Client: The site on this ABM domain-containing protein from Bacteroidota mixes aromatic and aliphatic side chains with charged and polar ones. How can an antibody Fv bury the greasy parts while satisfying the rest?

Target: MEKKVDTRGTVMAMATYKAKPGNEAALMQLVEKHLPALRELGLATDKTNYVAQAKDGTIIEVFEWTSTSAISAAHQHPAISAIWEKMILIGEFPPISTLAETQRPFPGFAMIG

Starting Fv: VH: QVQLVESGGGVVQPGRSLRLSCAASGFSLRLLKMHWVRQAPGKGLEWVALISPTGSKKYYSDSVKGRFTISRDNSKNTLYLQLKSLRPDDTAVYYCVGLPLMVPDWYGYHWGQGTLVTVSS VL: DIQMTQSPSSLSASIGDRVTITCRASRHIGNALNWYQHKPGRAPKLLIYEATRLQAGVPSRFSGSGSGTDFTFTISSLQPEDFATYYCQQDEESLMAFGGGTKVDIK

Backbone model:
Amino acid sequence: MEKKVDTRGTVMAMATYKAKPGNEAALMQLVEKHLPALRELGLATDKTNYVAQAKDGTIIEVFEWTSTSAISAAHQHPAISAIWEKMILIGEFPPISTLAETQRPFPGFAMIG
Amino acid sequence: QVQLVESGGGVVQPGRSLRLSCAASGFSLRLLKMHWVRQAPGKGLEWVALISPTGSKKYYSDSVKGRFTISRDNSKNTLYLQLKSLRPDDTAVYYCVGLPLMVPDWYGYHWGQGTLVTVSS
Amino acid sequence: DIQMTQSPSSLSASIGDRVTITCRASRHIGNALNWYQHKPGRAPKLLIYEATRLQAGVPSRFSGSGSGTDFTFTISSLQPEDFATYYCQQDEESLMAFGGGTKVDIK
């Protein structure tokens, strides 16, 4: 049985990034590098992505992996790992359910970039 | 491929100490929340300890609190478990277990092959 | 501090039998439950995640069902390589909690 109902093989990702105090600008710079790095390696599709921000400053990045194996490849790729390692030092990846906006049926987030 | 390889197991007398190591390859340990899990002979799997990716948070099962210390050296891509005041009921195969932070739920945990610790007089 | 109650602790079955194992969580955990196969001398192998989803490369004779507090694991037609110990494991909290295991032996 396939793990996903979608037979096209791509995977939508919804990533959340919350900076530790004083690291907001540095985290944003890492997020700005993240998707282009994945795309250059063929790990994310060229489809339109969304980068938005919650009221508490948490960044939301929505993009599409080219395949389930691309996710594994990203974890083993030194350029991607370097970005993620820096993110862990200056920020967190909270569950999206912790955002106040998600407590309503139609959450909205301000677009950035 | 992600690999986790434990070492440092052996036979020790009660009351003695031992340090287990878990070497990671194929990925950066910095990106993983790491656990130790053990299995005593004829028993089920028992969670032992957890350490956050940066090492800032550590949690222990009640059976080992105050005696075991989990630690990591991210520059050496290695996880450690320091076992002090060992008892015969600490005899088990010890596994290191890791989960990368940036994965979907189907990715699952990575397990090492285990290292045997035998505590006997 | 979730307790996982798994039953039976052991069972005997013949090749081709349908095997059913149950697991109960002490509180509601949604679908945050995994099933593992463990053979002596090997690392535990993930079979089912999110209570019902089959891990890649795992044969379709394995399945999981349930949500909330009550979960079931099924082998539809037992094969010789399926004699092992099976564990449920909750995946909702930062602490791993395992069921007591079910040893599946040849009858």

Consultant: Every structure and outcome here is a model's prediction, and none comes from an experiment. Numbering is sequential along each chain. Antibody residues are marked heavy or light, and unmarked ones are the target's. Each mutant is built on the baseline, the best design so far.

Client: Take heavy P104I. This CDR-H3 proline rests against Ile71.

Consultant: Predicted affinity falls sharply, and no reliable pose emerges. Isoleucine is hydrophobic too, so the loop may depend on proline's backbone constraint.

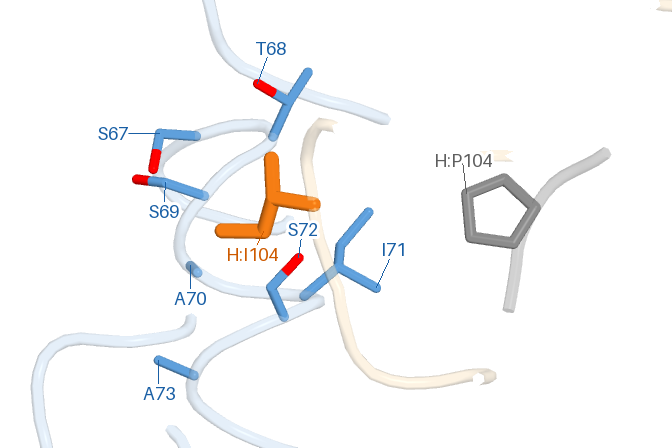
Heavy P104I is overlaid on the earlier pose near target Ile71, with the old side chain gray, the new orange and the target blue. Only one of the repeated predictions is pictured each time, with dashes for its possible hydrogen bonds; the text follows the consensus of the predictions, so the two can differ.

Client: What about heavy L101F+M102F? The leucine touches Ile88 and Phe93; the methionine touches Trp84 and Phe93, and its backbone hydrogen-bonds to His75.

Consultant: This mutant is predicted to bind more tightly and becomes the baseline. Heavy Phe101 takes over the His75 bond and covers Trp84, Ile88 and Phe93. Heavy Phe102 reaches Ala15, Tyr17, His34, Phe63, Trp65 and Trp84. The rings probably fill this aromatic pocket better, though their contributions cannot be separated.

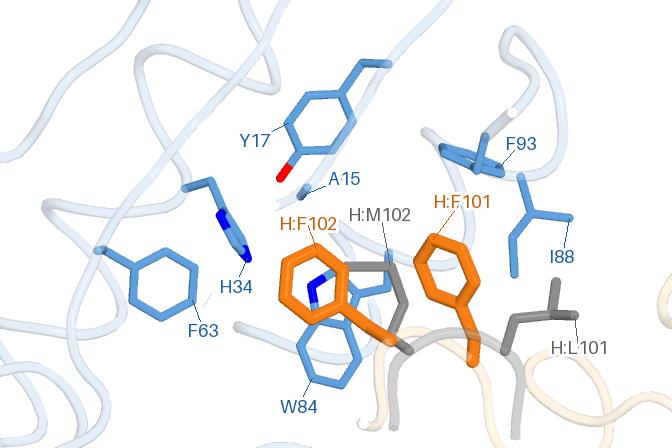
Heavy L101F+M102F is shown with target Tyr17, Phe63, Trp84 and Phe93.

Client: And heavy S28K+V103N? The CDR-H1 serine hydrogen-bonds to Glu85, while the valine grazes Ile71 and His75.

Consultant: It underperforms badly in silico, with no dependable pose. Lysine might be expected to pair with Glu85, but any such benefit fails to rescue the combination.

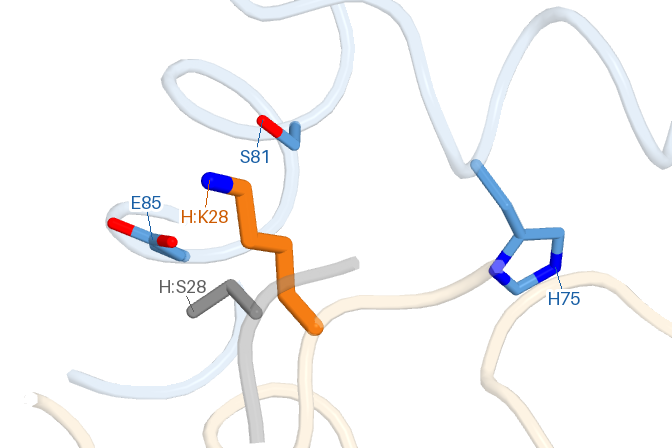
Heavy S28K is shown near target His75, Ser81 and Glu85.

Client: Consider heavy S28Y+R30V+L31A. The serine and arginine both contact Glu85, and the leucine lies across Ser81, Trp84 and Glu85.

Consultant: Predicted affinity falls. Heavy Tyr28 finds a backbone hydrogen bond to His75 and contacts from Gln76 to Ser81, and heavy Val30 still touches Glu85. However, heavy Ala31 keeps only Trp84, and heavy Phe101 leaves Ile88. The new contacts apparently cannot repay that lost packing and the serine's bond.

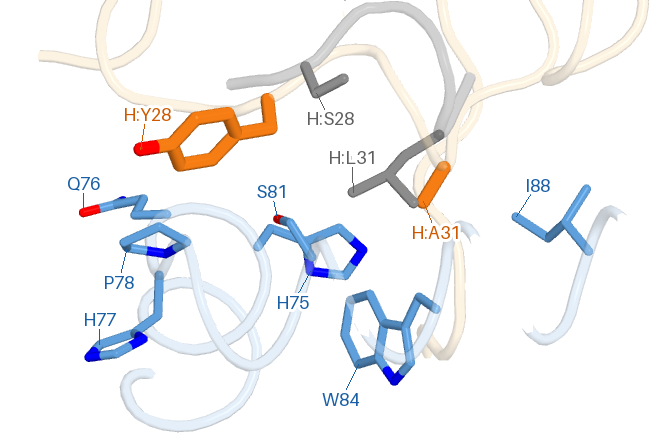
Heavy S28Y+L31A is shown with target His75, Gln76, Ser81 and Trp84.

Client: Heavy Tyr107 leans on Ile71 and hydrogen-bonds to Ser72. What does Y107K do?

Consultant: It is predicted to destabilize the complex severely. The lysine trades both partners for Thr68, and heavy Phe102 loses Tyr17. A flexible, charged chain probably covers this helix less well than a ring.

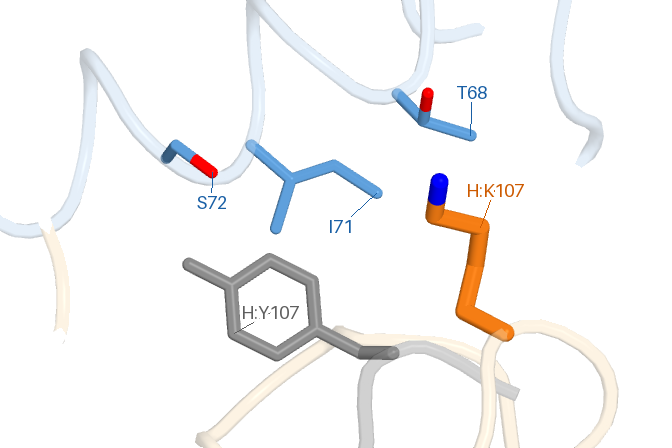
Heavy Y107K is shown beside target Thr68, Ile71 and Ser72.

Client: How does heavy G26L+F27E+V103P fare? The glycine just brushes Gln76, the phenylalanine His75, and the valine Ile71 and His75.

Consultant: It is predicted to bind far more weakly, and its placement is uncertain. Such faint contacts hardly explain that; replacing glycine and introducing proline could distort both loops.

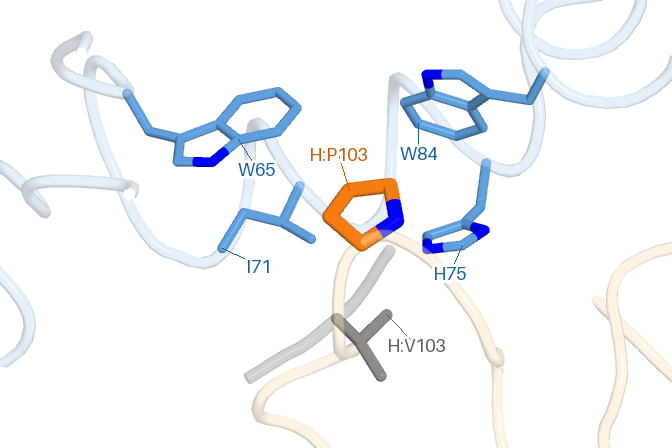
Heavy V103P is shown near target Trp65, Ile71, His75 and Trp84.

Client: Take heavy S28R+L31Y+F101Y. The serine bonds to Glu85, the leucine covers Ser81, Trp84 and Glu85, and the phenylalanine meets His75, Trp84, Ile88 and Phe93.

Consultant: Predicted affinity drops steeply, leaving no trustworthy pose. All the replacements are larger, so crowding is plausible, but no single substitution can be blamed.

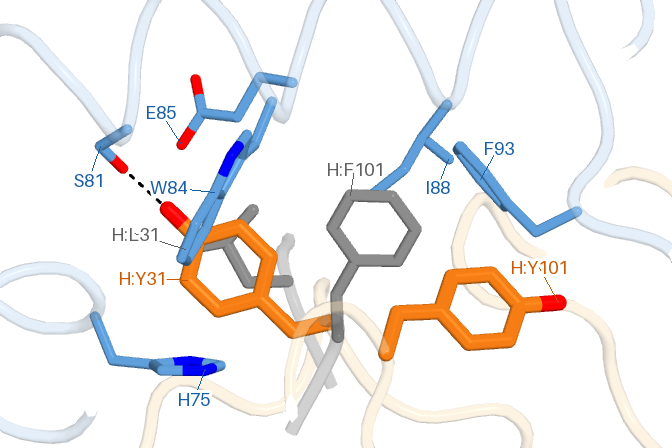
Heavy L31Y+F101Y is shown with target Trp84, Glu85, Ile88 and Phe93.

Client: And heavy S28N+V103N+P104L? That replaces the serine on Glu85, the valine skimming Ile71 and His75, and the proline on Ile71.

Consultant: The mutant greatly underperforms in silico and has no settled pose. This fits a need for the proline, although the asparagines may contribute.

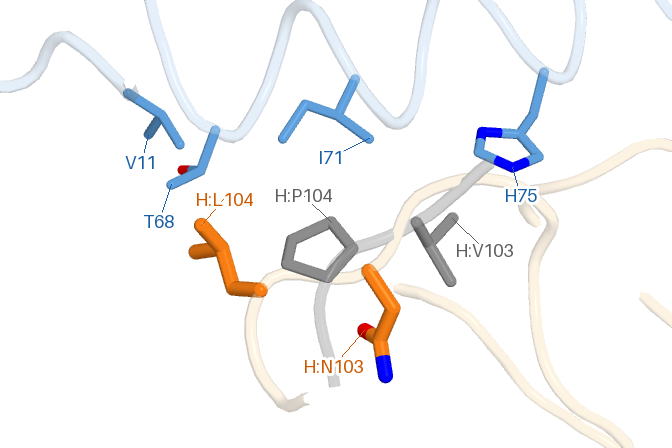
Heavy V103N+P104L is shown near target Thr68, Ile71 and His75.

Client: What of heavy W106L+Y107G with light T52S? The tryptophan touches Val11 and Thr68, the tyrosine Ile71 and Ser72, and the threonine nothing consistently.

Consultant: Much weaker binding is predicted, without a credible pose. Removing neighboring aromatics likely strips away considerable packing; the light substitution's role is unknown.

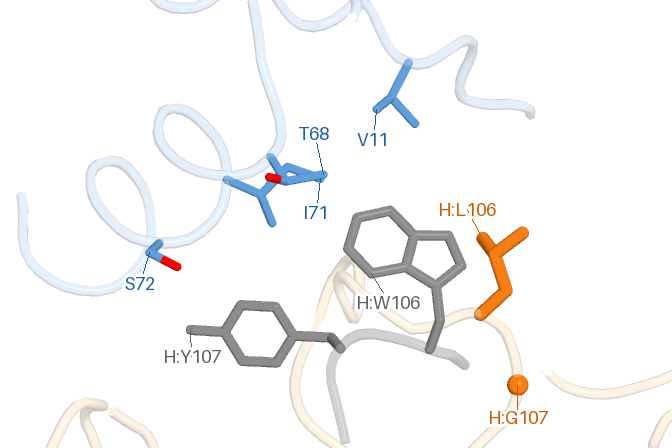
Heavy W106L+Y107G is shown with target Val11, Thr68, Ile71 and Ser72.

Client: Consider heavy P100H+F101Y+F102M. The proline contacts His75, and the phenylalanines occupy the pocket around Trp84.

Consultant: These are predicted to destabilize the complex greatly, and the pose is unresolved. Giving up the deep ring, adding a hydroxyl near hydrophobic residues and reshaping the loop could each hurt.

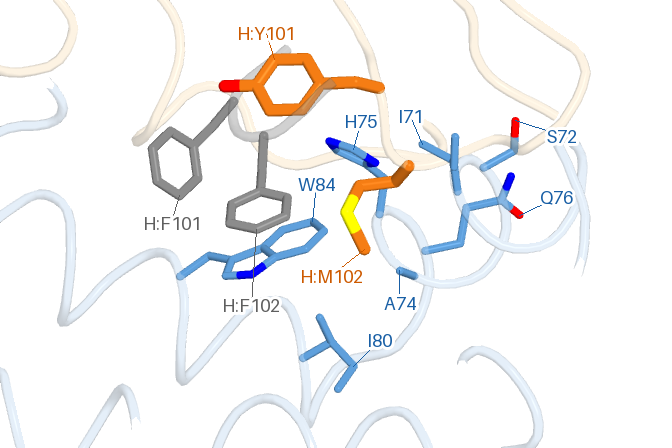
Heavy F101Y+F102M is overlaid on the earlier pose near target Ile71, His75 and Trp84.

Client: How about heavy S56E+D105E+Y107W? Only the tyrosine has steady partners, Ile71 and Ser72.

Consultant: Predicted affinity rises, making this the baseline. Heavy Glu56 in CDR-H2 forms a salt bridge with Lys20. Heavy Trp107 lies against Ile71 and Ser72 without the former hydrogen bond, and heavy Pro53 gains Ile88. Heavy Glu105 has no lasting partner. The charge pair and broader ring may both help, but neither is tested alone.

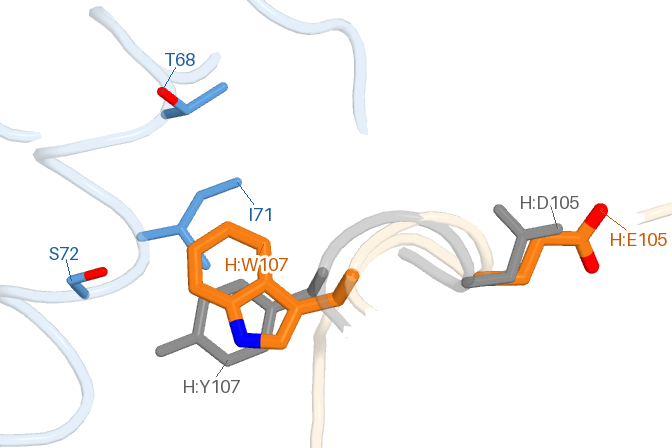
Heavy D105E+Y107W is shown beside target Thr68, Ile71 and Ser72.

Client: And heavy L31E+E56S+F101I? The leucine sits on Ser81, Trp84 and Glu85, the glutamate pairs with Lys20, and the phenylalanine contacts His75, Trp84, Ile88 and Phe93.

Consultant: It is predicted to bind much more weakly. Heavy Glu31 hydrogen-bonds to His75 and Ser81 but brings negative charge close to Glu85. The salt bridge disappears, heavy Ile101 misses Trp84, and heavy Phe102 loses Ala15, Tyr17 and His34. Repulsion and shallower packing probably compound the lost charge pair.

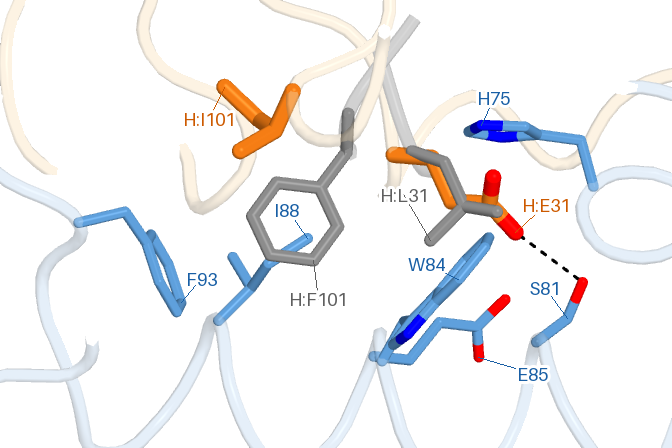
Heavy L31E+F101I is shown with target His75, Ser81, Trp84 and Glu85.

Client: Take heavy S52K+E56D+W107N. The serine has no regular partner, the glutamate engages Lys20, and the tryptophan covers Ile71 and Ser72.

Consultant: This one underperforms in silico. None of the new residues holds a steady contact. Aspartate may be too short to reach Lys20, and asparagine too small to replace the ring.

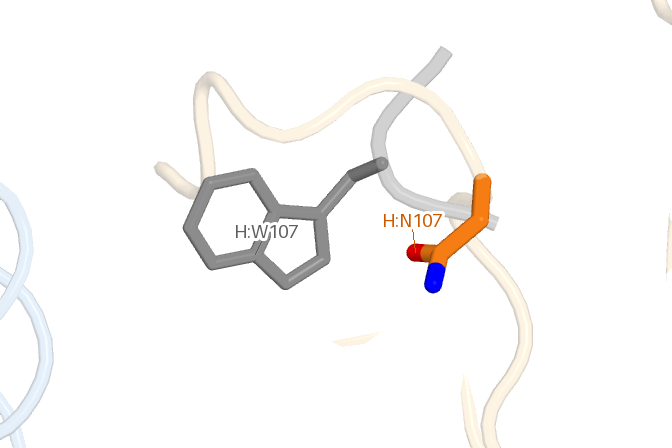
Heavy W107N is shown with the old binder overlaid on the new pose and no target residue close enough to draw.

Client: What happens with heavy L29F? That leucine makes no consistent target contact.

Consultant: It is predicted to stabilize the complex and is carried forward. The phenylalanine also stays off the target, but heavy Phe27 now packs against His75 and heavy Thr54 against Ile88. The effect seems indirect, perhaps through internal packing that positions the loops.

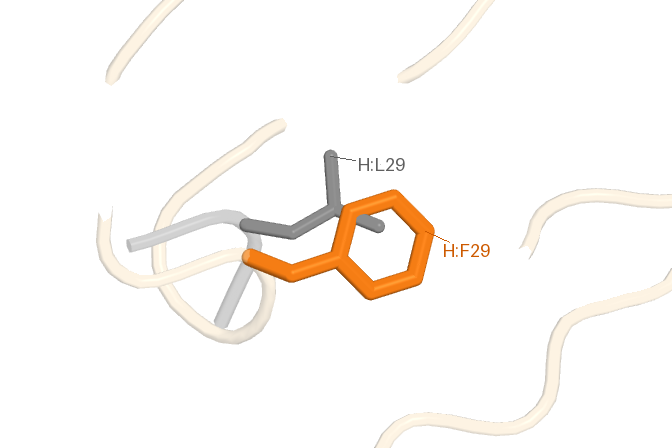
Heavy L29F is shown with no target residue near enough to draw.

Client: And heavy S28E, replacing the serine that hydrogen-bonds to Glu85?

Consultant: Predicted affinity plunges. The glutamate presses against Glu85, swapping a hydrogen bond for likely repulsion. Since mutants with positive or neutral replacements also lose ground, serine's small size may matter too.

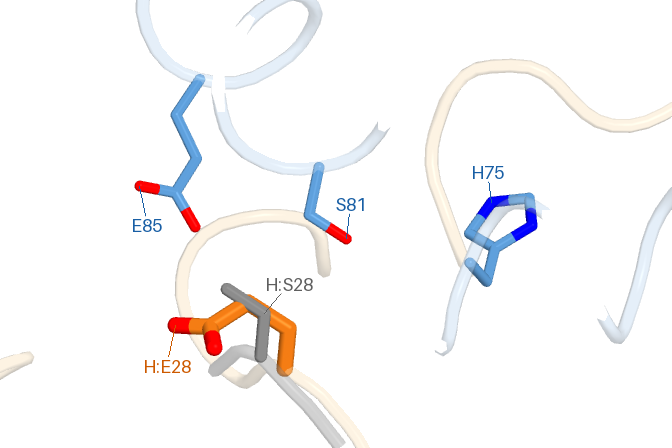
Heavy S28E is shown near target His75, Ser81 and Glu85.

Client: What about heavy L31Q, where the leucine spans Ser81, Trp84 and Glu85?

Consultant: Far weaker binding is predicted. Glutamine hydrogen-bonds to Ser81 and touches Trp84 and Ile88, but loses Glu85. A polar amide probably compensates poorly for leucine's hydrophobic fit.

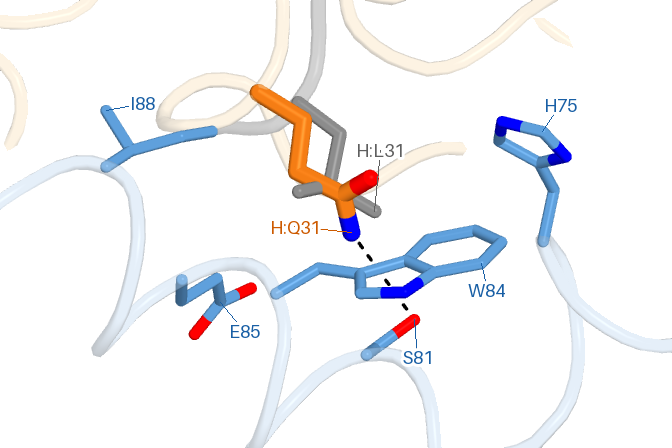
Heavy L31Q is shown with target Ser81, Trp84, Glu85 and Ile88.

Client: Which design comes out best overall?

Consultant: The one carrying heavy L29F+S56E+L101F+M102F+D105E+Y107W, with the light chain unchanged. It is predicted to bind far more tightly than the start, though its modelled interface is only moderately certain.

Final Fv: VH: QVQLVESGGGVVQPGRSLRLSCAASGFSFRLLKMHWVRQAPGKGLEWVALISPTGEKKYYSDSVKGRFTISRDNSKNTLYLQLKSLRPDDTAVYYCVGLPFFVPEWWGYHWGQGTLVTVSS VL: DIQMTQSPSSLSASIGDRVTITCRASRHIGNALNWYQHKPGRAPKLLIYEATRLQAGVPSRFSGSGSGTDFTFTISSLQPEDFATYYCQQDEESLMAFGGGTKVDIK

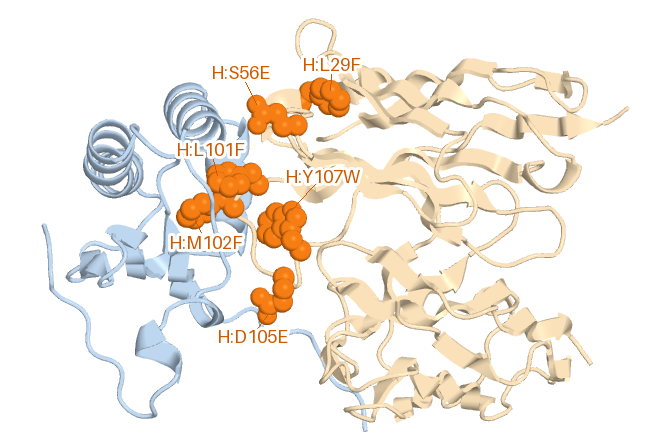
The final complex shows the target in pale blue, the binder in pale orange and side chains that differ from the start as orange spheres.

Client: So what does this target want from a binder?

Consultant: The predictions favor phenylalanines at heavy 101 and 102, filling the pocket from Tyr17 and Phe63 to Trp84 and Phe93, with a backbone hydrogen bond to His75. Along the helix bearing Thr68, Ile71 and Ser72, they favor heavy Pro104 and aromatics at heavy 106 and 107. Near Trp84 and Glu85, they prefer hydrophobic heavy Leu31 and small, hydrogen-bonding heavy Ser28. Heavy Glu56 supplies a long acidic partner for Lys20, and heavy Phe29 appears to support the loops from behind.

They disfavor negative charge beside Glu85, a polar residue at heavy 31, and giving up the CDR-H3 rings or heavy Pro104. New hydrogen bonds do not rescue the mutants that sacrifice this packing.